We start with an antibody Fv, a heavy and a light variable domain, sitting across the loops and nearby helices of its target, a helix-turn-helix domain-containing protein from Cyanobacteriota.

Here is the target: MEPNEFCRRWVDMPPDERGYYKACVKALAQATGLSERTVEGWGKDFTKRPEYVLNILRKEDIINQIRQLVLPPDAIKE

And here is the starting design: VH: EVQLVESGGGLIQPGGSLRLSCAASGLTVSDYAMSWVRQAPGKGLEWVSVLYRRRPTQYAGSVKGRFTISRDNSKNTLYLQMNSLRAEDTAVYYCAREAVTEDNGVWGQGTTVTVSS VL: DIQMTQSPSSLSASVGDRVTITCRASQSVGYYLNWYQQKPGKAPKLLIYAADDLASGVPSRFSGSGSGTDFTLTISSLQPEDFATYYCQQLYDDSGSTFGPGTKVDIK

Folding the sequences together gives this model.
């Protein structure tokens, strides 16, 4: 899973607004366990990421989908 | 084609109030982050405010507490309410849709505000 | 707040010259930097967004480069219509935005 696709699914912000990149860097760093500085090195669209990141993000995507099935989303926001 | 047309500028005394309007066509103002940017005579560009779709509105420190950005979705119009006006608020005021990650930025032609005794 | 500077503040150049304008941010803005052209009495026109992406209808002689704190606008062969003032703007931070002070490009 490419970093951009992961961010579109899991970063709750419009991609065309200011702050989206910042939120993406945080989300990708959290998902991979890498530093924000490392993630910022992948370029503006994160295409310069190491290949192993794709598998990590695919697994994190699956984990996040499982979390949504176990935890009601409206209970978190109340 | 996308257009933004500002209006409501004029001459006002210090301490006065003025409301600027930005009528949009070819875009829906509620779908985008919308900004006001001003330019004092002979000076550079200064960002004033942004109205986000879902996030808190932001203001430049120089106008915070005096200016309010808003929109009327039924009229497809962005507003800037300016209170407690000062001489340093004299500028051409532009409304704009921000181009951040896409080639969708749009600027109006501006409306002039002059704050003078 | 993120401070933006531009260099030079003004320059004189001839038609056909290569022109380079720099923009510096006080802290990293990633790739979230726009370049604008403004002619007297006109609204700013978007040239470059996201540091290096050319806006529609902008001639290919314009290019942007850089990331983080240091950015460059280049005009490969200056044309008569390119005499204007150029501004950079950071759009990294959602709490505010800042423009550079501008670079005036005049005919020599």
């Amino acid at each position: 899973m490419e970093p951009n696709e992961f961010c579109r699914r899991w970063v709750d912000m419009p991609p065309d607004e200011r702050g989206y990149y910042k939120a993406c860097v945080k989300a990708l760093a959290q998902a991979t366990g890498l530093s924000e500085r490392t993630v910022e090195g992948w370029g503006k669209d994160f295409t310069k990421r190491p290949e192993y990141v794709l598998n990590i993000l695919r697994k994190e995507d699956i984990i996040n989908q499982i979390r949504q099935l176990v935890l009601p989303p409206d209970a978190i926001k109340e | 084609e996308v257009q933004l047309v500002e209006s409501g500028g004029g001459l006002i005394q210090p301490g006065g109030s003025l409301r600027l309007s930005c009528a949009a066509s070819g875009l829906t103002v509620s779908d985008y982050a919308m900004s006001w940017v001003r330019q004092a005579p002979g000076k550079g560009l200064e960002w004033v405010s942004v109205l986000y779709r879902r996030r808190p509105t932001q203001y430049a420190g120089s106008v915070k507490g005096r200016f309010t950005i808003s929109r009327d979705n039924s009229k497809n119009t962005l507003y800037l309410q300016m209170n407690s006006l000062r001489a340093e608020d004299t500028a051409v005021y532009y409304c704009a849709r921000e181009a951040v990650t896409e080639d969708n930025g749009v600027w109006g032609q501006g409306t002039t505000v002059t704050v003078s005794s | 707040d993120i401070q933006m500077t531009q260099s030079p503040s003004s320059l004189s150049a001839s038609v056909g010259d290569r022109v380079t304008i720099t923009c510096r941010a006080s802290q990293s803005v990633g790739y979230y930097l726009n370049w604008y052209q403004q002619k007297p009495g006109k609204a700013p026109k978007l040239l470059i967004y996201a540091a290096d992406d050319l806006a529609s209808g902008v001639p290919s002689r314009f290019s942007g480069s850089g990331s983080g704190t240091d950015f460059t606008l280049t005009i490969s062969s200056l044309q008569p219509e390119d005499f204007a003032t150029y501004y950079c703007q950071q759009l990294y931070d959602d709490s505010g935005s800042t423009f550079g002070p501008g670079t005036k490009v005049d005919i020599k």

Residues are numbered sequentially along each chain, not by an antibody scheme. Every structure and binding effect we discuss comes from a predictive model, and none is measured.

Heavy-chain CDR-H2 lies along the target loop from Asp12 to Arg18. Target Arg18 forms a salt bridge with heavy-chain Glu98 and also meets light-chain CDR-L3. Light-chain tyrosines rest against target Tyr21, while light-chain Asp52 and Asp53 pair with target Lys44.

## Step 1: Heavy-chain 53

Heavy-chain R53K on this target: a predicted wash. Lysine keeps the positive charge, the contact with target Pro14 and the backbone hydrogen bond to target Glu17, so little seems to depend on arginine's tip. The starting sequence remains our working design.

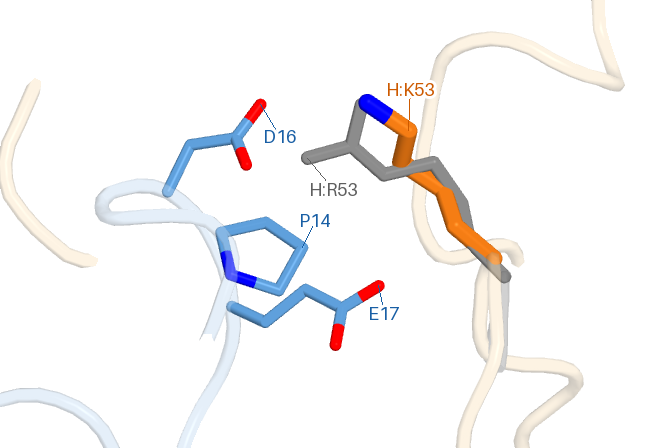
Heavy-chain R53K, old side chain gray and new orange, with target Pro14, Asp16 and Glu17 in blue. In every panel, a dashed line is a polar contact in that particular model; some don't hold up in repeat predictions, and the text doesn't count them.

## Step 2: Light-chain 94

Computed against the working design, light-chain D94S is negative for binding. The aspartate in CDR-L3 leans on target Arg18, but the serine cannot be placed reliably, so the contacts offer no explanation. We keep the aspartate.

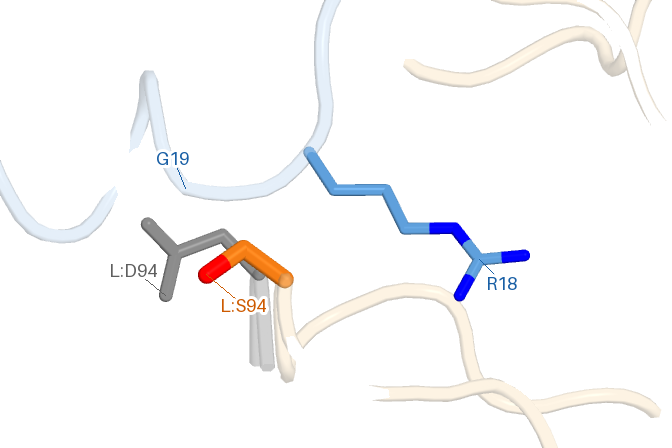
Light-chain D94S beside target Arg18 and Gly19.

## Step 3: Heavy-chain 52, light-chain 96

Per the model, heavy-chain Y52F/light-chain G96T probably enhances recognition. The ring still touches target Glu17 without its hydroxyl, and threonine retains glycine's backbone hydrogen bond to target Arg18. Nearby, light-chain Asp94 gains a salt bridge to target Lys22, and the light-chain Ser95 backbone bonds to target Arg18. CDR-L3 may have settled differently, though we cannot credit either change alone. Both carry forward.

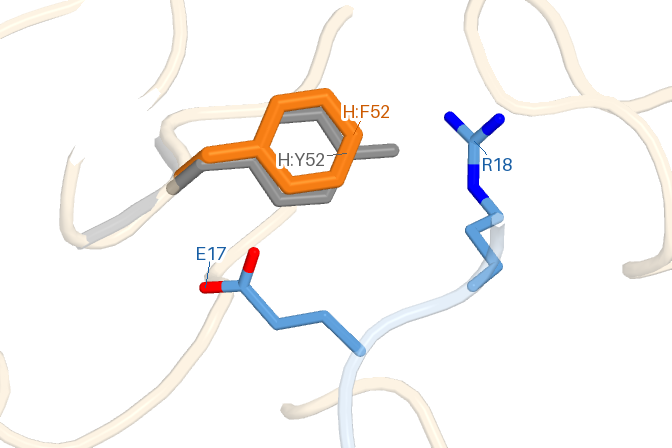
Heavy-chain Y52F beside target Glu17 and Arg18.

## Step 4: Light-chain 94 again

Light-chain D94S in this new background: a predicted improvement. Serine gives up the salt bridge to target Lys22 and only grazes target Arg18 and Gly19. Light-chain Ser95 loses its bond, while light-chain Tyr92 gains a backbone-to-backbone hydrogen bond with target Gly19. Perhaps the smaller residue now lets the backbones meet. We keep it, and notice that the same change has gone opposite ways in different backgrounds.

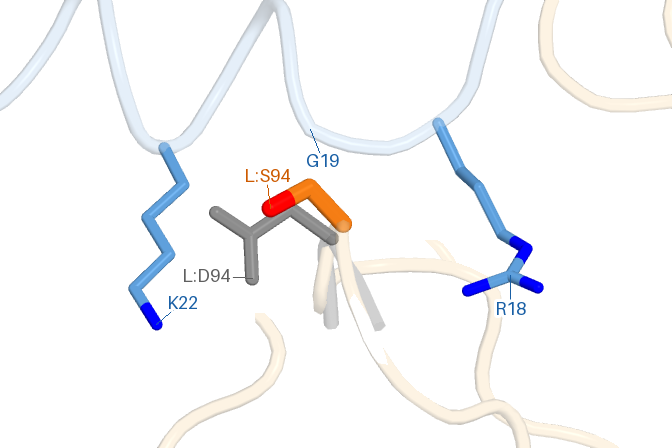
Light-chain D94S with target Arg18, Gly19 and Lys22.

## Step 5: Light-chain 91

For light-chain L91V, the computed effect on binding is negative. Valine touches target Arg18 as leucine does, and the light-chain Ser95 bond returns. But the new bond to target Gly19 goes, as does the contact of light-chain Tyr31 with target Tyr21. The shorter side chain may seat the loop less well, and leucine stays.

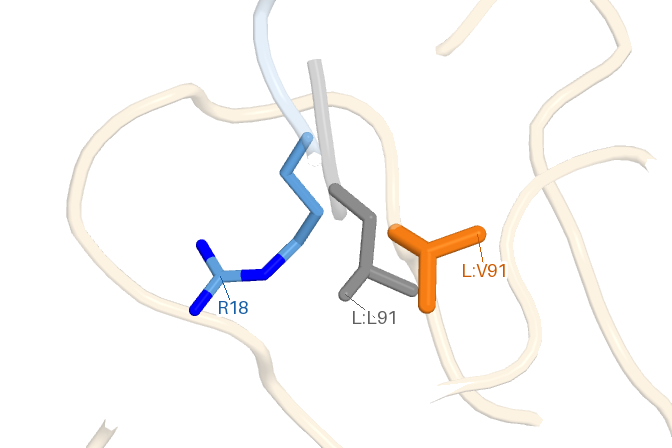
Light-chain L91V beside target Arg18.

## Step 6: Light-chain 91 again

The model says light-chain L91F probably impairs recognition severely. The ring also contacts target Arg18, which now meets heavy-chain Trp47 and Val50 too. Added contact is no guarantee of a better fit. With smaller and larger replacements both failing, leucine's shape seems to matter, and we retain it.

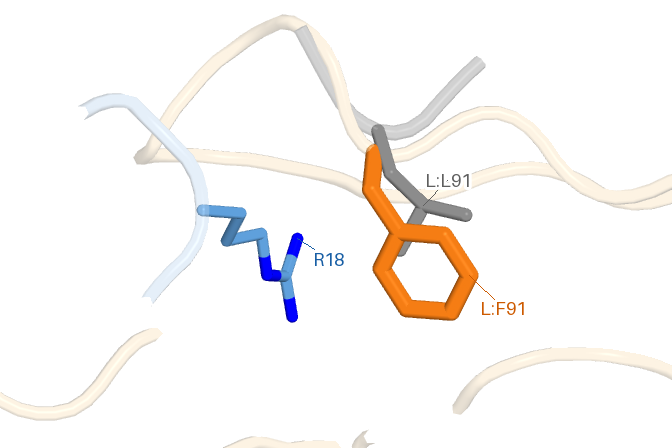
Light-chain L91F beside target Arg18.

## Step 7: Light-chain 92

Light-chain Y92R on the target: a large predicted impairment. Tyrosine lies against target Tyr21 and Lys22 and bonds through its backbone to target Gly19. Arginine has no dependable modelled position, so we can only suspect the loss of the ring, or a positive charge near that lysine. Tyrosine stays.

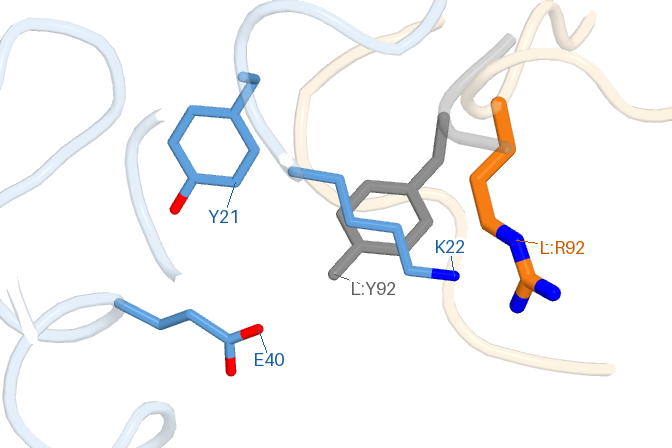
Light-chain Y92R with target Tyr21, Lys22 and Glu40.

## Step 8: Light-chain 30 and 52

Computed against the working design, light-chain G30Y/D52S is strongly negative. Where glycine only brushes target Tyr21, tyrosine presses against it and hydrogen-bonds to target Glu40. Serine, however, forfeits the salt bridge to target Lys44. Light-chain Ala50 also loses its bond to that lysine, and light-chain Tyr31 leaves target Tyr21 and Gly43. These losses may outweigh the gains, but we cannot separate the changes, and we drop both.

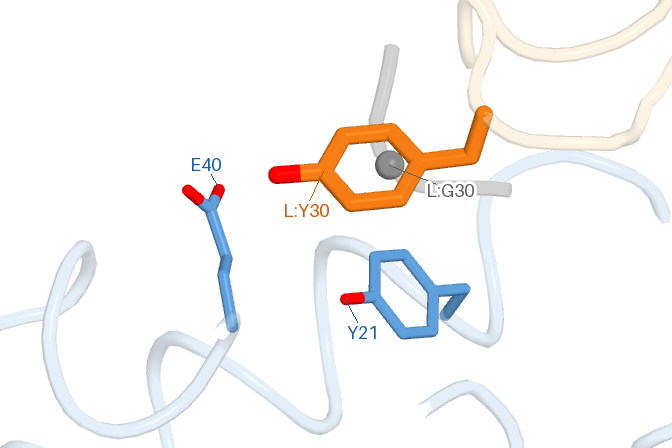
Light-chain G30Y beside target Tyr21 and Glu40.

## Step 9: Back to light-chain 94

Per the model, light-chain S94F probably impairs recognition badly. Phenylalanine makes fuller contact with target Arg18 than serine does, but the heavy-chain contacts rearrange. Heavy-chain Arg97 and Val100 pick up target Asp16, while heavy-chain Arg53 loses interactions with target Pro14, Asp16 and Glu17. That suggests the bulky ring shifts the whole pose. We stay with serine.

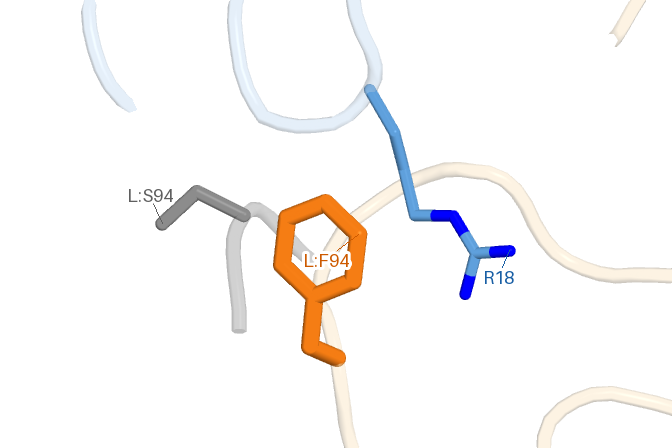
Light-chain S94F beside target Arg18, with the old binder laid onto the new pose.

## Step 10: Back to heavy-chain 53

Heavy-chain R53T on the target: a predicted improvement. By now the arginine touches target Pro14 and forms salt bridges with target Asp16 and Glu17. Threonine surrenders these, keeps the backbone bond to Glu17, and nestles against that glutamate with a hydrogen bond of its own. Heavy-chain Arg54 gains contact with target Met13 and Pro14, and heavy-chain Trp47 with target Arg18. A short polar residue may let CDR-H2 sit closer. We carry it forward.

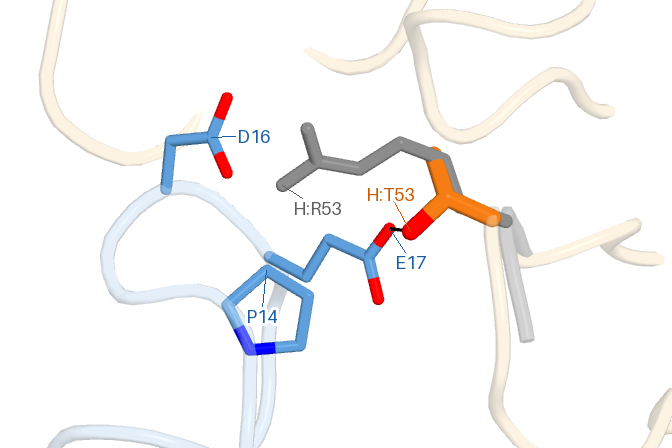
Heavy-chain R53T with target Pro14, Asp16 and Glu17.

## Step 11: Heavy-chain 102, light-chain 50

The computed outcome of heavy-chain E102Y/light-chain A50F is strongly negative for binding. The CDR-H3 glutamate has no lasting contact, whereas tyrosine reaches target Asp16. Phenylalanine keeps alanine's backbone bond to target Lys44 and lies against it too. Yet heavy-chain Trp47 loses target Arg18, heavy-chain Arg54 loses target Met13, and light-chain Tyr31 loses its bond to the target Glu40 backbone. We take neither change.

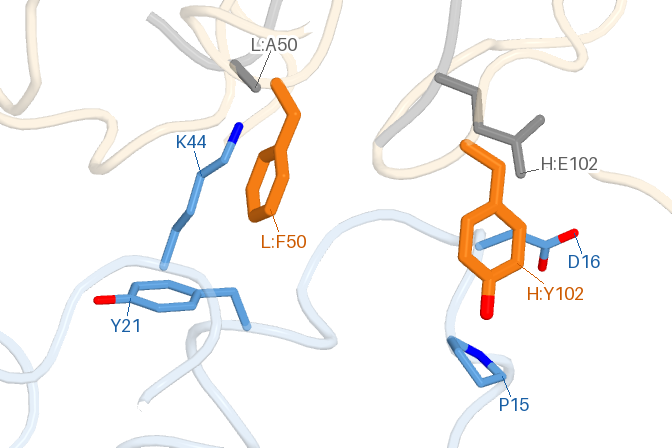
Heavy-chain E102Y/light-chain A50F with target Pro15, Asp16, Tyr21 and Lys44.

## Step 12: Light-chain 50

According to the model, light-chain A50F alone probably impairs recognition severely. The ring again meets target Lys44, and the same contacts disappear elsewhere. So this change suffices to do the damage, perhaps because bulk in CDR-L2 tilts the antibody. Alanine stays, and heavy-chain E102Y by itself remains an open question.

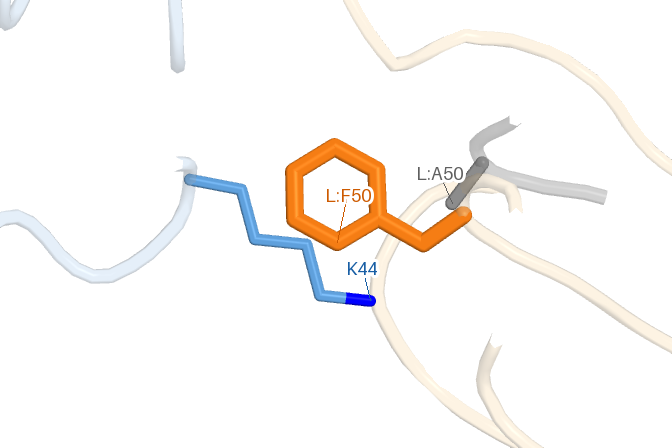
Light-chain A50F beside target Lys44.

## Step 13: Heavy-chain 50, light-chain 91

Heavy-chain V50Q/light-chain L91E on the target: a large predicted impairment. Valine skims target Arg18 and leucine rests against it; their replacements offer it a hydrogen bond and a salt bridge. But heavy-chain Trp47 and Glu98 lose their close packing with that arginine. Burying polar groups costs hydration, which these bonds may not repay, though the share of each change is unknown. We discard both.

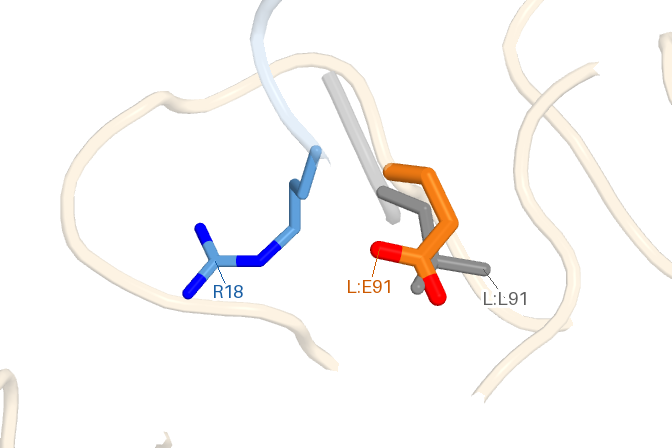
Light-chain L91E beside target Arg18.

## Step 14: Heavy-chain 55

Computed against the working design, heavy-chain R55H is strongly negative. Histidine still touches target Met13 but loses the salt bridge to target Glu17 and the hydrogen bond to the target Arg18 backbone. Shorter and mostly neutral, it probably lacks both the reach and the charge. We keep arginine.

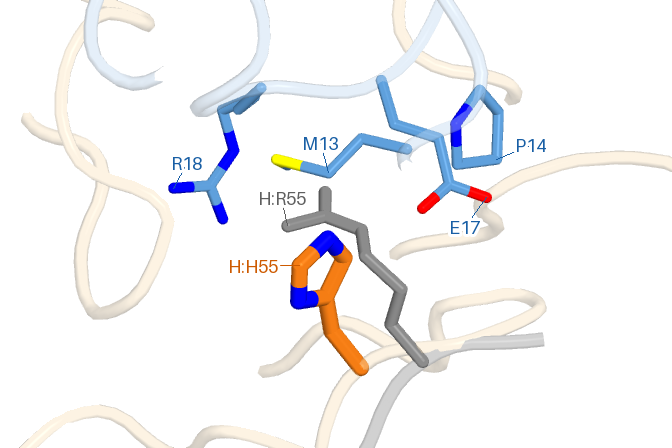
Heavy-chain R55H with target Met13, Pro14, Glu17 and Arg18.

## Step 15: Light-chain 31

Per the model, light-chain Y31W probably impairs recognition. Either ring covers target Tyr21, Gly43 and Lys44, but tryptophan loses the hydrogen bond to the target Glu40 backbone. Light-chain Ser94 also loses its bond to the target Arg18 backbone. Tyrosine's hydroxyl appears useful, and tyrosine stays.

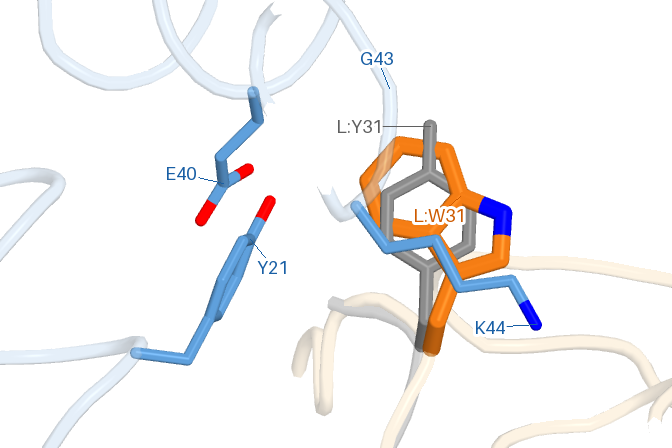
Light-chain Y31W with target Tyr21, Glu40, Gly43 and Lys44.

## Step 16: Heavy-chain 52, light-chain 93

Heavy-chain F52W/light-chain D93G on the target: a large predicted impairment. Tryptophan contacts target Glu17 and Arg18 as phenylalanine does. Glycine keeps the backbone bond to target Arg18 but loses aspartate's salt bridge to target Lys22, and heavy-chain Trp47, Arg54 and Val100 shed contacts. Crowding, lost charge or a looser loop could each contribute. We adopt neither change.

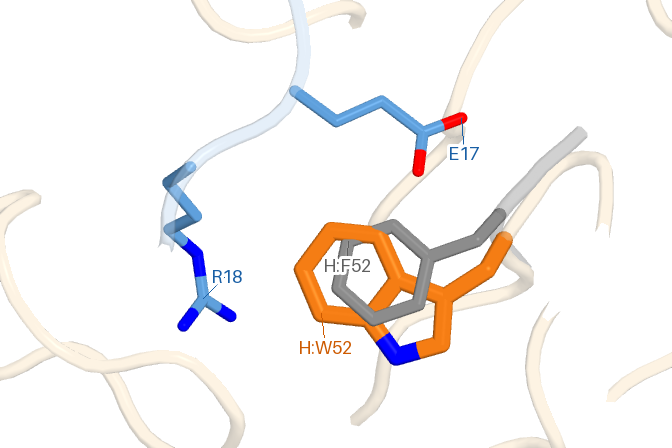
Heavy-chain F52W beside target Glu17 and Arg18.

## What this target wants

The best design carries heavy-chain Y52F/R53T and light-chain D94S/G96T. It is predicted to bind far better than the start, with a confidently modelled interface.

Here is its sequence: VH: EVQLVESGGGLIQPGGSLRLSCAASGLTVSDYAMSWVRQAPGKGLEWVSVLFTRRPTQYAGSVKGRFTISRDNSKNTLYLQMNSLRAEDTAVYYCAREAVTEDNGVWGQGTTVTVSS VL: DIQMTQSPSSLSASVGDRVTITCRASQSVGYYLNWYQQKPGKAPKLLIYAADDLASGVPSRFSGSGSGTDFTLTISSLQPEDFATYYCQQLYDSSTSTFGPGTKVDIK

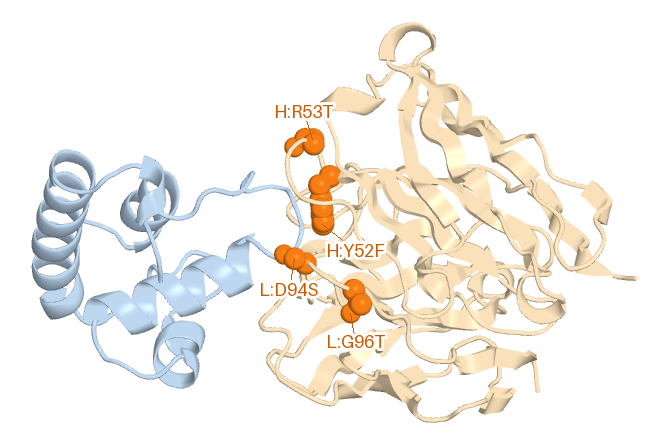
The whole final complex, target pale blue and binder pale orange, with side chains that differ from the start as orange spheres.

The predictions favor a close fit around target Glu17 and Arg18. For the glutamate, that means a short hydrogen-bonding residue at heavy-chain 53 and a long positive one at heavy-chain 55. For the arginine, it means acidic heavy-chain Glu98, a medium-sized hydrophobic leucine at light-chain 91, and backbone bonds from CDR-L3. Heavy-chain Phe52 and light-chain Thr96 are favored as a pair, and with them in place, so is a small serine at light-chain 94.

Around that center, the predictions favor keeping light-chain Tyr31 and Tyr92 against target Tyr21. They also seem to favor light-chain Asp52 and Asp93 facing target Lys44 and Lys22, though that evidence comes from paired changes. They advise against bulky rings at light-chain 50, 91 and 94, against making heavy-chain 50 and light-chain 91 polar together, and against judging a new contact without checking what the rest of the interface loses.